A phenylalanine near the start of a helix marks this site on an ACT domain-containing protein from Peptoniphilus. The helix, studded with charged side chains, runs beside a strand, and the binder is an antibody Fv. All structures and binding effects described here come from computer prediction, not laboratory measurement.

Target: MKAVINIVGKDKVGIVHKSTGLLVKYGINIVDINQTIIDGYFNMIMIVDISKMSGSFDDLIHDYGKLEREIEVKIKVMHEDIFNAMHII

Starting design: VH: QVQLVQSGAEVKKPGASVKVSCKASGYTFTLYKIHWVRQAPGQGLEWMGTIDPNKGNTNYAQKFQGRVSMTRDTSTSTVYMELSSLRYEDTAVYYCARYIHSQDFGGGGFLTLFLGYWGQGTLVTVSS VL: QSVLTQPASVSGSPGQSITISCTGTSSEIEDFDEISWYQQHPGKAPKLMIYEVSKRPSGVSSRFSGSKSGNTASLTISGLQAEDEADYYCFSEAKNGYLVFGGGTKLTVL

Backbone model:
């Protein structure tokens, strides 16, 4: 059971640390991570395993929403069923 | 489609208990909290508490602490709210509700939660 | 009393605009940017009208708008219609993790 977390915004110190810190809070393991910085813009995609998380998906979303406003980036959090449905022909 | 279907109306005497069920379908049951909200006749909406069906953790409004118990059965995707030591003022419609997290591909990833899925309500009447 | 204060009632005539207020305190309310508004007709479950202060879900008329100033959120209904007669609740998370509805406002369309 997986989720996709995408973070986009102006690059600044602490984006990776703060965003992955929320995963540690819930005991969520990172399955894959891809991060780029192009012309001062940060973009990161994480695939995470939420199967054994301590808490609810609602809690994770709330925390990332607070982080989004705190560090002024755009964060999307998607359950795997949403992106899997988009690949159906 | 997400659906929350509640058990039928109940009539109880003061001092009794009532257990209302809320069967969830159309989503991964263990990922989303279920909230219980009641409304007495002619009164406003009152949050009673929340259950996280993942591990069964609960958070009860102070007013109901000691009288309310929320449980779940993951095999049937059902949550239960039990209210004990019923009083006449517990006469109300009891709703289960879930947050919407609306994430769609291509744009509108919302990291704001709101109560967008509601059960049909269960009338509990406390009378002699 | 709710920690979110609304007027008990408001009224307006068809075609007019009305505004319903919802006031809290920063010591009790987690995030005023997450205030939402619900409409409830008799015998029905509440319906979400506004979220994140001012955003409308799909299917909600543009006659409904929201704003805030400081610790007060406002729901404005323009071009009042008879079907707008309902109860209206603001909603937020409190700082202790509890969920809070405002006391509710009965809108009468005269």
């Amino acid at each position: 059971m997986k989720a996709v977390i995408n973070i986009v915004g102006k690059d600044k110190v602490g984006i990776v640390h703060k965003s992955t810190g929320l995963l540690v809070k819930y005991g969520i393991n990172i399955v894959d991570i891809n991060q780029t910085i192009i012309d001062g813009y940060f973009n990161m995609i994480m695939i995470v395993d939420i199967s054994k998380m301590s808490g609810s998906f609602d809690d994770l979303i709330h925390d990332y929403g607070k982080l989004e406003r705190e560090i002024e980036v755009k964060i999307k959090v998607m359950h795997e069923d949403i992106f899997n449905a988009m690949h159906i022909i | 489609q997400v659906q929350l279907v509640q058990s039928g109306a109940e009539v109880k005497k003061p001092g009794a208990s009532v257990k209302v069920s809320c069967k969830a379908s159309g989503y991964t049951f263990t990922l989303y909290k279920i909230h219980w909200v009641r409304q007495a006749p002619g009164q406003g909406l009152e949050w009673m508490g929340t259950i996280d069906p993942n591990k069964g953790n609960t958070n009860y409004a102070q007013k109901f602490q000691g009288r309310v118990s929320m449980t779940r059965d993951t095999s049937t995707s059902t949550v239960y709210m039990e209210l004990s030591s019923l009083r006449y003022e517990d006469t109300a419609v009891y709703y289960c509700a879930r947050y919407i997290h609306s994430q769609d591909f291509g744009g509108g990833g919302f990291l704001t939660l709101f109560l967008g899925y509601w059960g049909q309500g269960t009338l509990v009447t406390v009378s002699s | 009393q709710s920690v979110l204060t609304q007027p008990a009632s408001v009224s307006g005539s068809p075609g007019q605009s009305i505004t319903i207020s919802c006031t809290g305190t920063s010591s009790e309310i987690e995030d005023f940017d997450e205030i939402s508004w619900y409409q409830q007709h008799p015998g029905k479950a509440p319906k979400l009208m506004i979220y994140e202060v001012s955003k409308r879900p799909s299917g909600v008329s543009s006659r409904f708008s929201g704003s805030k100033s400081g610790n007060t959120a406002s729901l404005t209904i323009s071009g009042l219609q008879a079907e707008d007669e309902a109860d209206y609740y603001c909603f937020s998370e409190a700082k202790n993790g509890y969920l809070v509805f405002g006391g509710g406002t009965k809108l009468t369309v005269l």

Numbering is sequential along each chain. Antibody residues are labelled heavy or light, and all others belong to the target. Each round modifies the baseline, the best design so far.

## Round 1

Leucines go in place of heavy Asn54, which hydrogen-bonds to the Met53 backbone, and heavy Lys55, which grazes Ser54. Predicted binding is weaker. Both leucines merely skim this target loop, probably giving up a hydrogen bond for little burial.

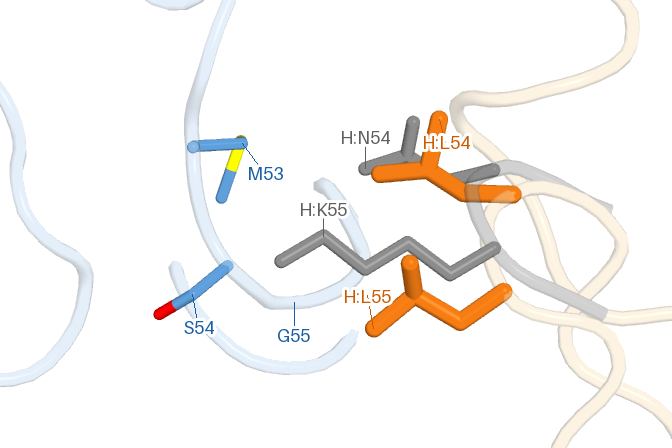
Leucines at heavy 54 and 55 near Met53, Ser54 and Gly55, with old side chains gray, new ones orange and target residues blue. Each close-up shows one of several predicted models, with close polar atoms joined by dashes; the discussion ignores those that don't recur across predictions.

## Round 2

This round puts arginine in place of heavy Asn54, threonine in place of heavy Leu111 and proline in place of heavy Leu113. Heavy Leu111 lies between helix and strand against Ile61, Tyr64, Gly65, Ile75 and Val77, while heavy Leu113 covers Asp58, Ile61 and His62.

The combination is predicted to be tolerated, and the baseline stays. Arginine preserves the Met53 bond, threonine keeps only Ile61, and proline only His62. New contacts, including a salt bridge from light Glu52 to Arg69, may offset the lost packing.

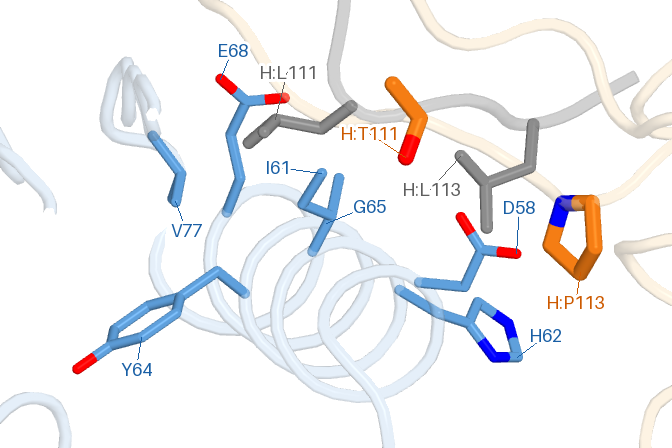
Threonine at heavy 111 and proline at heavy 113 near Ile61, His62 and Tyr64.

## Round 3

The same leucines change, with arginine in place of heavy Leu111 and lysine in place of heavy Leu113. Alanine replaces light Asp31, a salt-bridge partner of Arg69. The modelled interface deteriorates. Arginine pairs with Glu68, but Ile61 loses both contacts and alanine holds nothing. The new ion pair apparently cannot repay those losses.

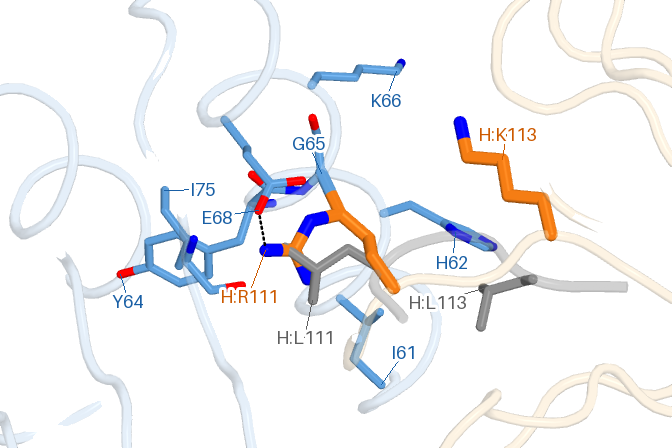
Arginine at heavy 111 and lysine at heavy 113 near Ile61, His62 and Glu68.

## Round 4

Aspartate goes in place of heavy Tyr32, which rests on Phe57, and phenylalanine in place of heavy Leu111, between helix and strand. The predicted loss is large, and no reliable binding arrangement emerges. Charge beside an aromatic ring or crowding at the helix could be responsible.

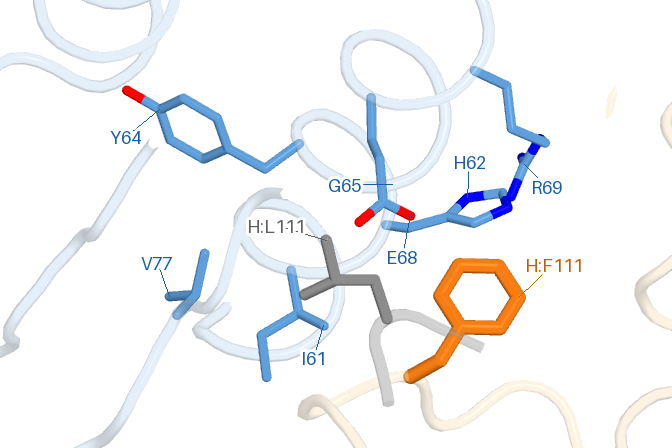
Phenylalanine at heavy 111, with Ile61, Tyr64, Gly65 and Val77.

## Round 5

Valine goes in place of heavy Leu31, which contacts Met1, Ile50 and His79 and shares a backbone hydrogen bond with Phe57. Leucine replaces heavy Gly109, near Lys74. Predicted affinity decreases. The antibody shifts, leaving valine against Phe57 and His79 without the backbone bond, while the new leucine makes only glancing contacts. Heavy Tyr32 and heavy Tyr99 lose their packing, suggesting a poorer overall seat.

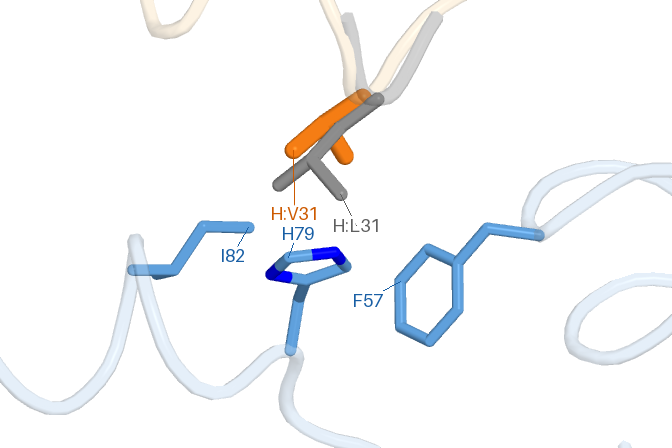
Valine at heavy 31 near Phe57 and His79, with the old binder laid onto the new pose.

## Round 6

Glutamate goes in place of heavy Asp52, which hydrogen-bonds to the Ser56 backbone but sits near the like-charged Asp59. Serine replaces light Glu34, another partner of Arg69. The modelled interface improves, and both changes enter the baseline. Glutamate only brushes Gly55 and Ser56, and serine makes no lasting contact. Less repulsion from Asp59 might contribute, but the contacts do not readily explain the gain.

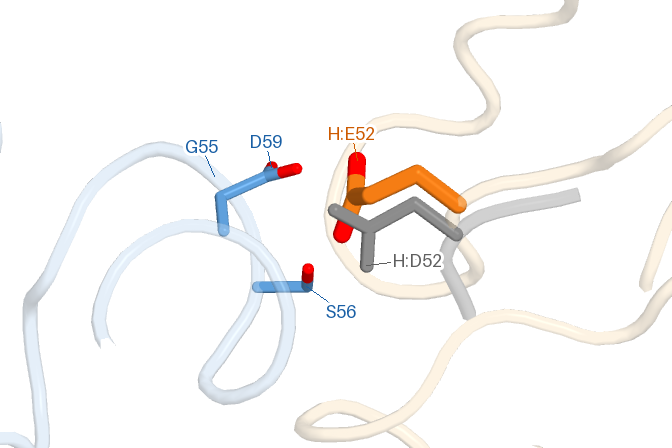
Glutamate at heavy 52 beside Gly55, Ser56 and Asp59.

## Round 7

Threonines go in place of heavy Glu52, at the edge of Gly55 and Ser56, and heavy Leu113, now on Asp58 and Ile61. Predicted binding is much weaker. Heavy 52 stays peripheral, and heavy 113 retains only Ile61. Reduced helix coverage may matter, though proline was tolerated there in another combination.

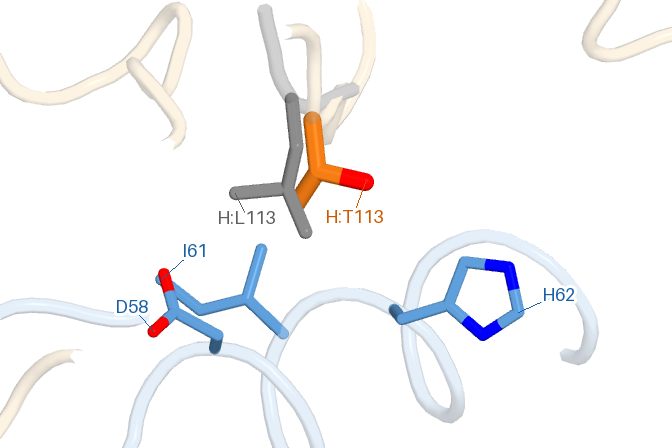
Threonine at heavy 113 near Asp58, Ile61 and His62.

## Round 8

Next come glutamate in place of heavy Leu31, against Met1, Ile50 and His79, and phenylalanine in place of heavy His101, against Ile61. The pair is predicted to be severely damaging, and the model cannot place the antibody with confidence. Burying a carboxylate among hydrophobic side chains is a plausible cost, though the phenylalanine may contribute.

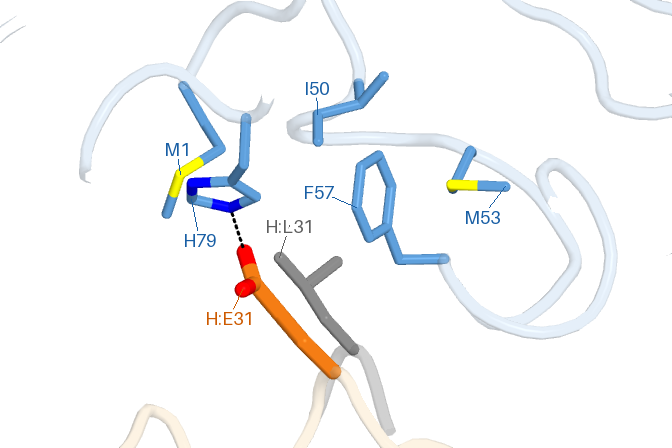
Glutamate at heavy 31, with Met1, Ile50, Met53 and Phe57.

## Round 9

Isoleucine goes in place of heavy Thr112, which grazes Arg69, and methionine in place of heavy Leu113, on Asp58 and Ile61. Predicted affinity decreases sharply. Isoleucine finds no stable partner, and methionine touches His62 instead. Proline's similar contact was tolerated, so the contacts leave the size of this loss unexplained.

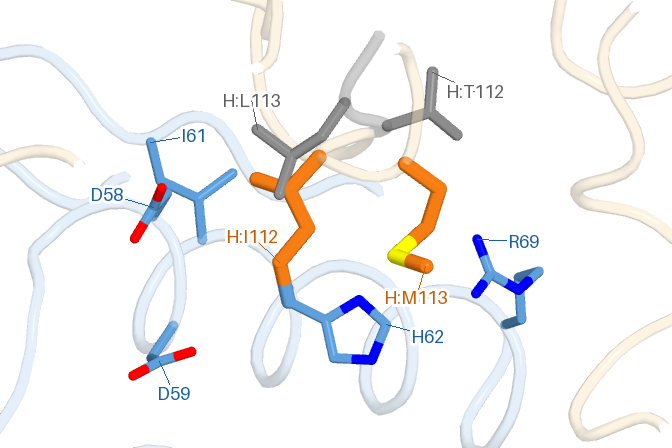
Isoleucine at heavy 112 and methionine at heavy 113 near Ile61, His62 and Arg69.

## Round 10

Leucine goes in place of heavy Lys33, which touches Ser56, makes a backbone hydrogen bond with Asp58 and forms a salt bridge with Asp59. Alanine replaces heavy Tyr99, which lies against Asp58. A large predicted loss follows, with no dependable pose. The acidic start of the helix probably misses its countercharge, its aromatic cover or both.

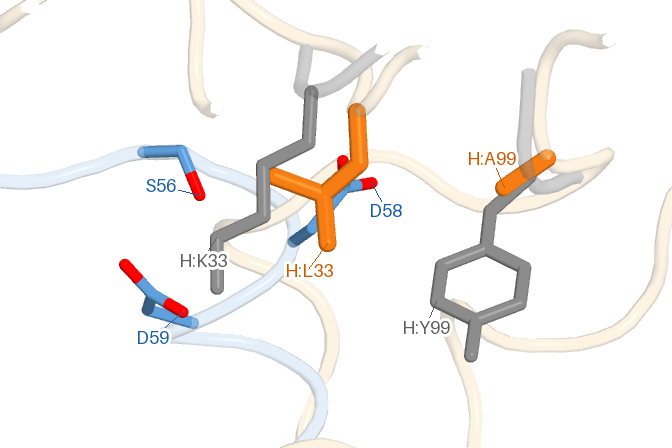
Leucine at heavy 33 and alanine at heavy 99 near Asp58 and Asp59, with the variant laid onto the earlier pose.

## Round 11

Asparagine goes in place of heavy Thr28, on Met1, and aspartate in place of heavy Gly109, whose backbone now hydrogen-bonds to Lys74. Predicted binding is stronger, and both changes are carried forward. Asparagine keeps Met1, while aspartate lies loosely near Lys74 and Lys76, where negative charge should be welcome. Heavy His101 and heavy Asp104 gain hydrogen bonds to the backbones of Val77 and His79, so a closer fit along the strand may be the reason.

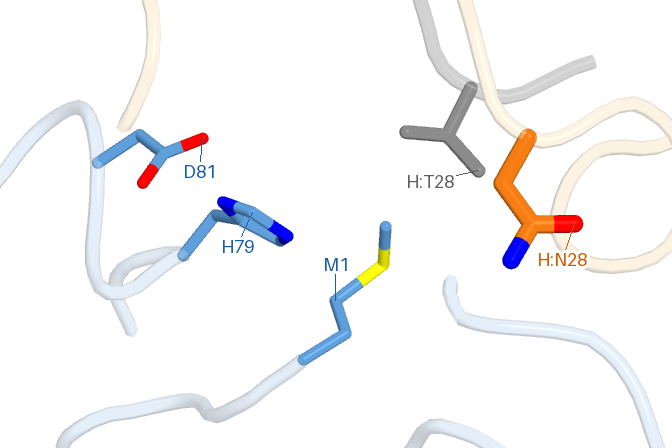
Asparagine at heavy 28 near Met1, His79 and Asp81.

## Round 12

Asparagine goes in place of heavy Gln103, which touches Lys76 and hydrogen-bonds to the Val77 backbone. Proline replaces heavy Leu111, between helix and strand. The modelled interface deteriorates badly. Asparagine keeps the Val77 bond, but proline reaches only Ile61, and the strand bonds from heavy His101 and heavy Asp104 vanish. The loop carrying them has probably changed shape.

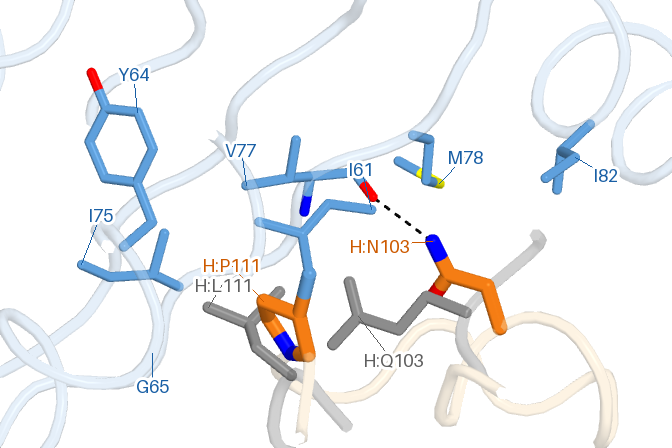
Asparagine at heavy 103 and proline at heavy 111 near Ile61, Ile75 and Val77.

## Round 13

Glycines go in place of heavy Asn28, on Met1, and heavy Leu113, on Asp58 and Ile61. This is predicted to be highly damaging, and the pose becomes uncertain. Glycine removes packing surface and loosens loops, either of which could explain it.

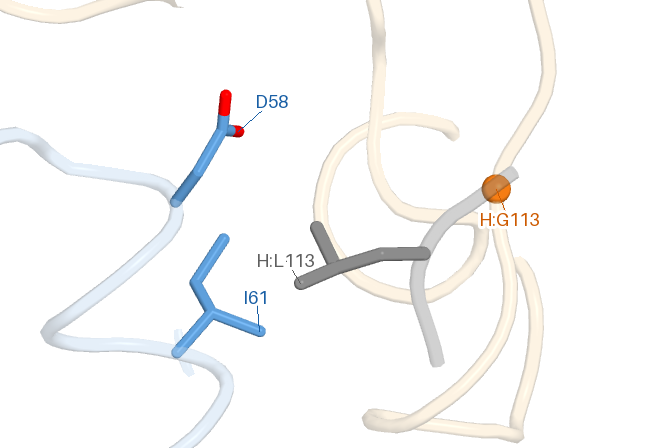
Glycine at heavy 113, with Asp58 and Ile61.

## Round 14

Leucine goes in place of heavy Gln103, at Lys76 and the Val77 backbone, and tyrosine in place of heavy Leu113, at Asp58 and Ile61. Predicted affinity decreases steeply, without a trustworthy pose. Leucine's side chain cannot hydrogen-bond to the strand, and tyrosine may crowd the helix.

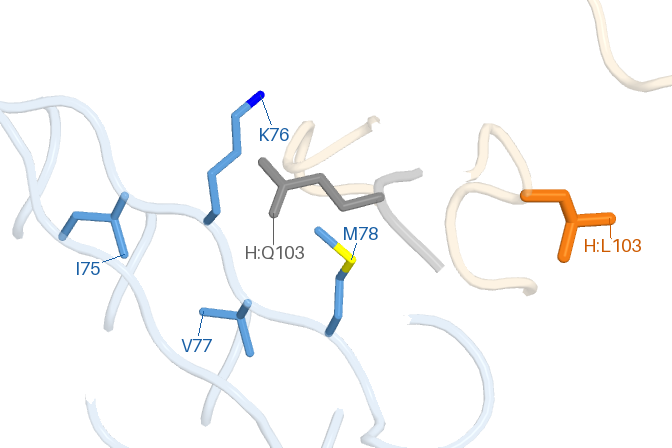
Leucine at heavy 103 near Ile75, Lys76 and Val77, with the variant laid onto the earlier pose.

## Round 15

Threonine returns in place of heavy Asn28, on Met1. Serine replaces heavy Lys55, which grazes Ser54, and alanine replaces light Ser34, which has no lasting contact. The set is predicted to be advantageous and becomes the baseline.

Threonine keeps Met1, and neither serine nor alanine engages the target. Heavy Glu52 settles onto Ser56 and heavy Leu113 regains His62, suggesting an indirect benefit. Heavy Glu52 also approaches Asp59, which weakens the repulsion explanation for round 6.

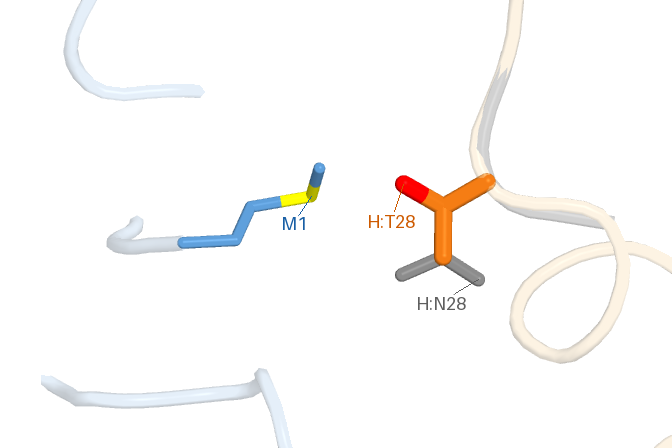
Threonine at heavy 28 beside Met1.

## Round 16

Aspartate goes in place of heavy Glu52, now against Gly55 and hydrogen-bonded to the Ser56 backbone. Glutamate replaces heavy Gln103, bonded to the Ile75 and Val77 backbones, and leucine replaces the noncontacting light Ala34. Predicted binding is far weaker. Leucine reaches Arg69, but aspartate keeps only its proximity to Asp59, and glutamate loses the strand bonds. Unlike glutamine, a carboxylate cannot donate to backbone carbonyls, which likely contributes.

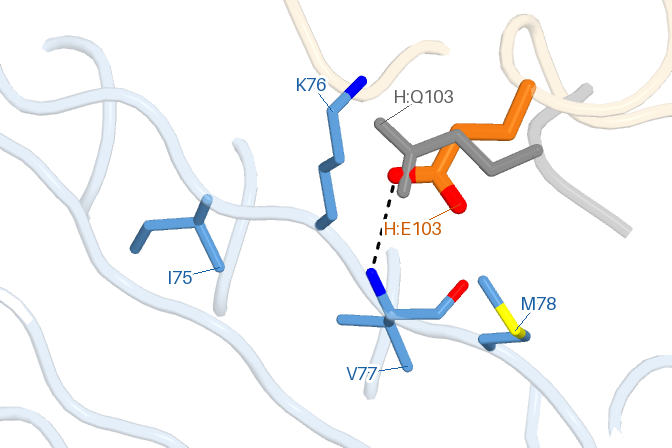
Glutamate at heavy 103 near Ile75, Lys76, Val77 and Met78.

## Round 17

Histidine goes in place of heavy Asn54, bonded to the Met53 and Gly55 backbones. Glycine replaces heavy Gln103 on the strand, and proline replaces heavy Leu111 beside the helix. The result is a large predicted loss. Proline keeps the leucine's partners this time, but histidine and glycine make no hydrogen bonds, and heavy Asp104 releases His79. Those missing polar contacts are the likelier cause.

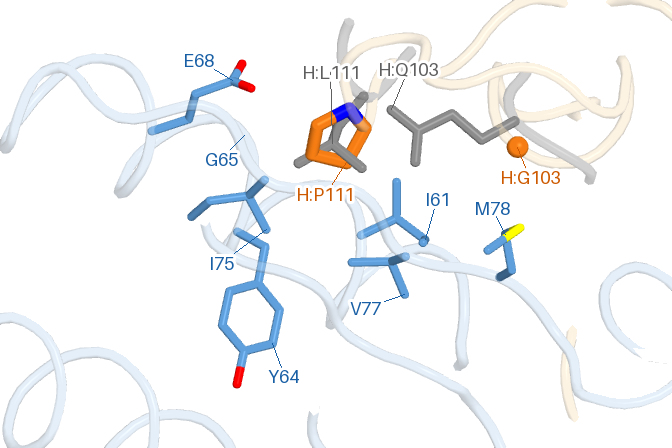
Glycine at heavy 103 and proline at heavy 111 near Ile61, Tyr64, Ile75 and Val77.

## Round 18

Lysine goes in place of heavy Tyr99, on Asp58. Leucine replaces heavy Asp104, which touches Met78 and Ile82 and hydrogen-bonds to both the backbone and side chain of His79. The modelled interface deteriorates. Lysine forms no salt bridge with Asp58, leucine keeps only Ile82, and heavy Gln103 loses its Val77 bond. A looser hold on the strand probably contributes.

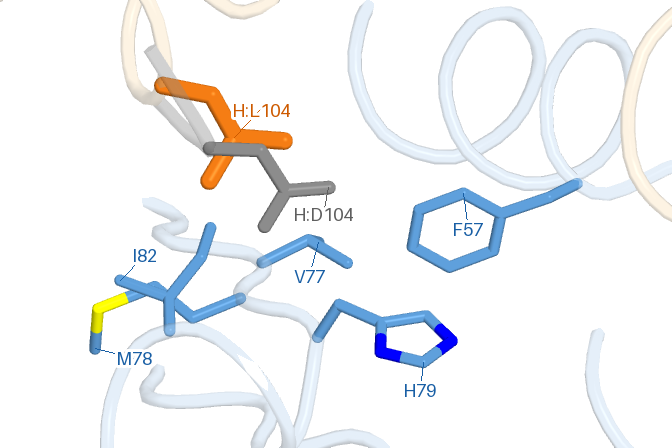
Leucine at heavy 104 near Met78, His79 and Ile82.

## What the target wants

The round 15 design is the best overall, with a confidently modelled interface and much stronger predicted binding than the start. It carries glutamate at heavy 52, serine at heavy 55, aspartate at heavy 109 and alanine at light 34.

Final design: VH: QVQLVQSGAEVKKPGASVKVSCKASGYTFTLYKIHWVRQAPGQGLEWMGTIEPNSGNTNYAQKFQGRVSMTRDTSTSTVYMELSSLRYEDTAVYYCARYIHSQDFGGGDFLTLFLGYWGQGTLVTVSS VL: QSVLTQPASVSGSPGQSITISCTGTSSEIEDFDAISWYQQHPGKAPKLMIYEVSKRPSGVSSRFSGSKSGNTASLTISGLQAEDEADYYCFSEAKNGYLVFGGGTKLTVL

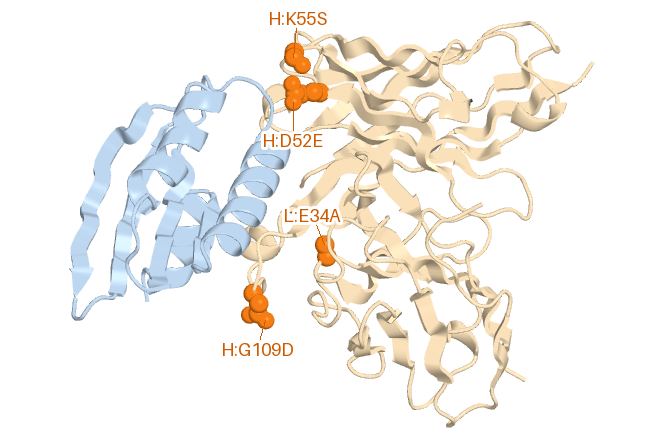
The final complex, with the target pale blue, the binder pale orange and side chains that differ from the start as orange spheres.

Every round combined changes, so individual preferences are inferences. The predictions favor hydrophobic cover at two places: heavy Leu31 and heavy Tyr32 around Met1, Ile50 and Phe57, and heavy Leu111 and heavy Leu113 around Ile61. Smaller residues at the latter pair were tolerated once, alongside new contacts elsewhere.

They also favor hydrogen bonds to exposed target backbone, from heavy His101, heavy Gln103 and heavy Asp104 along Ile75 to His79, and from heavy Glu52 and heavy Asn54 along Met53 to Ser56. Charges are matched around this core: heavy Lys33 meets Asp59, with heavy Tyr99 covering Asp58, while light Asp31 and light Asp33 meet Arg69. Small residues suffice at heavy 55 and light 34.

The predictions argue against putting charges or larger aromatic rings at the hydrophobic contacts, giving up backbone hydrogen bonds for nonpolar bulk, and reshaping the long heavy-chain loop so that it lets go of the strand.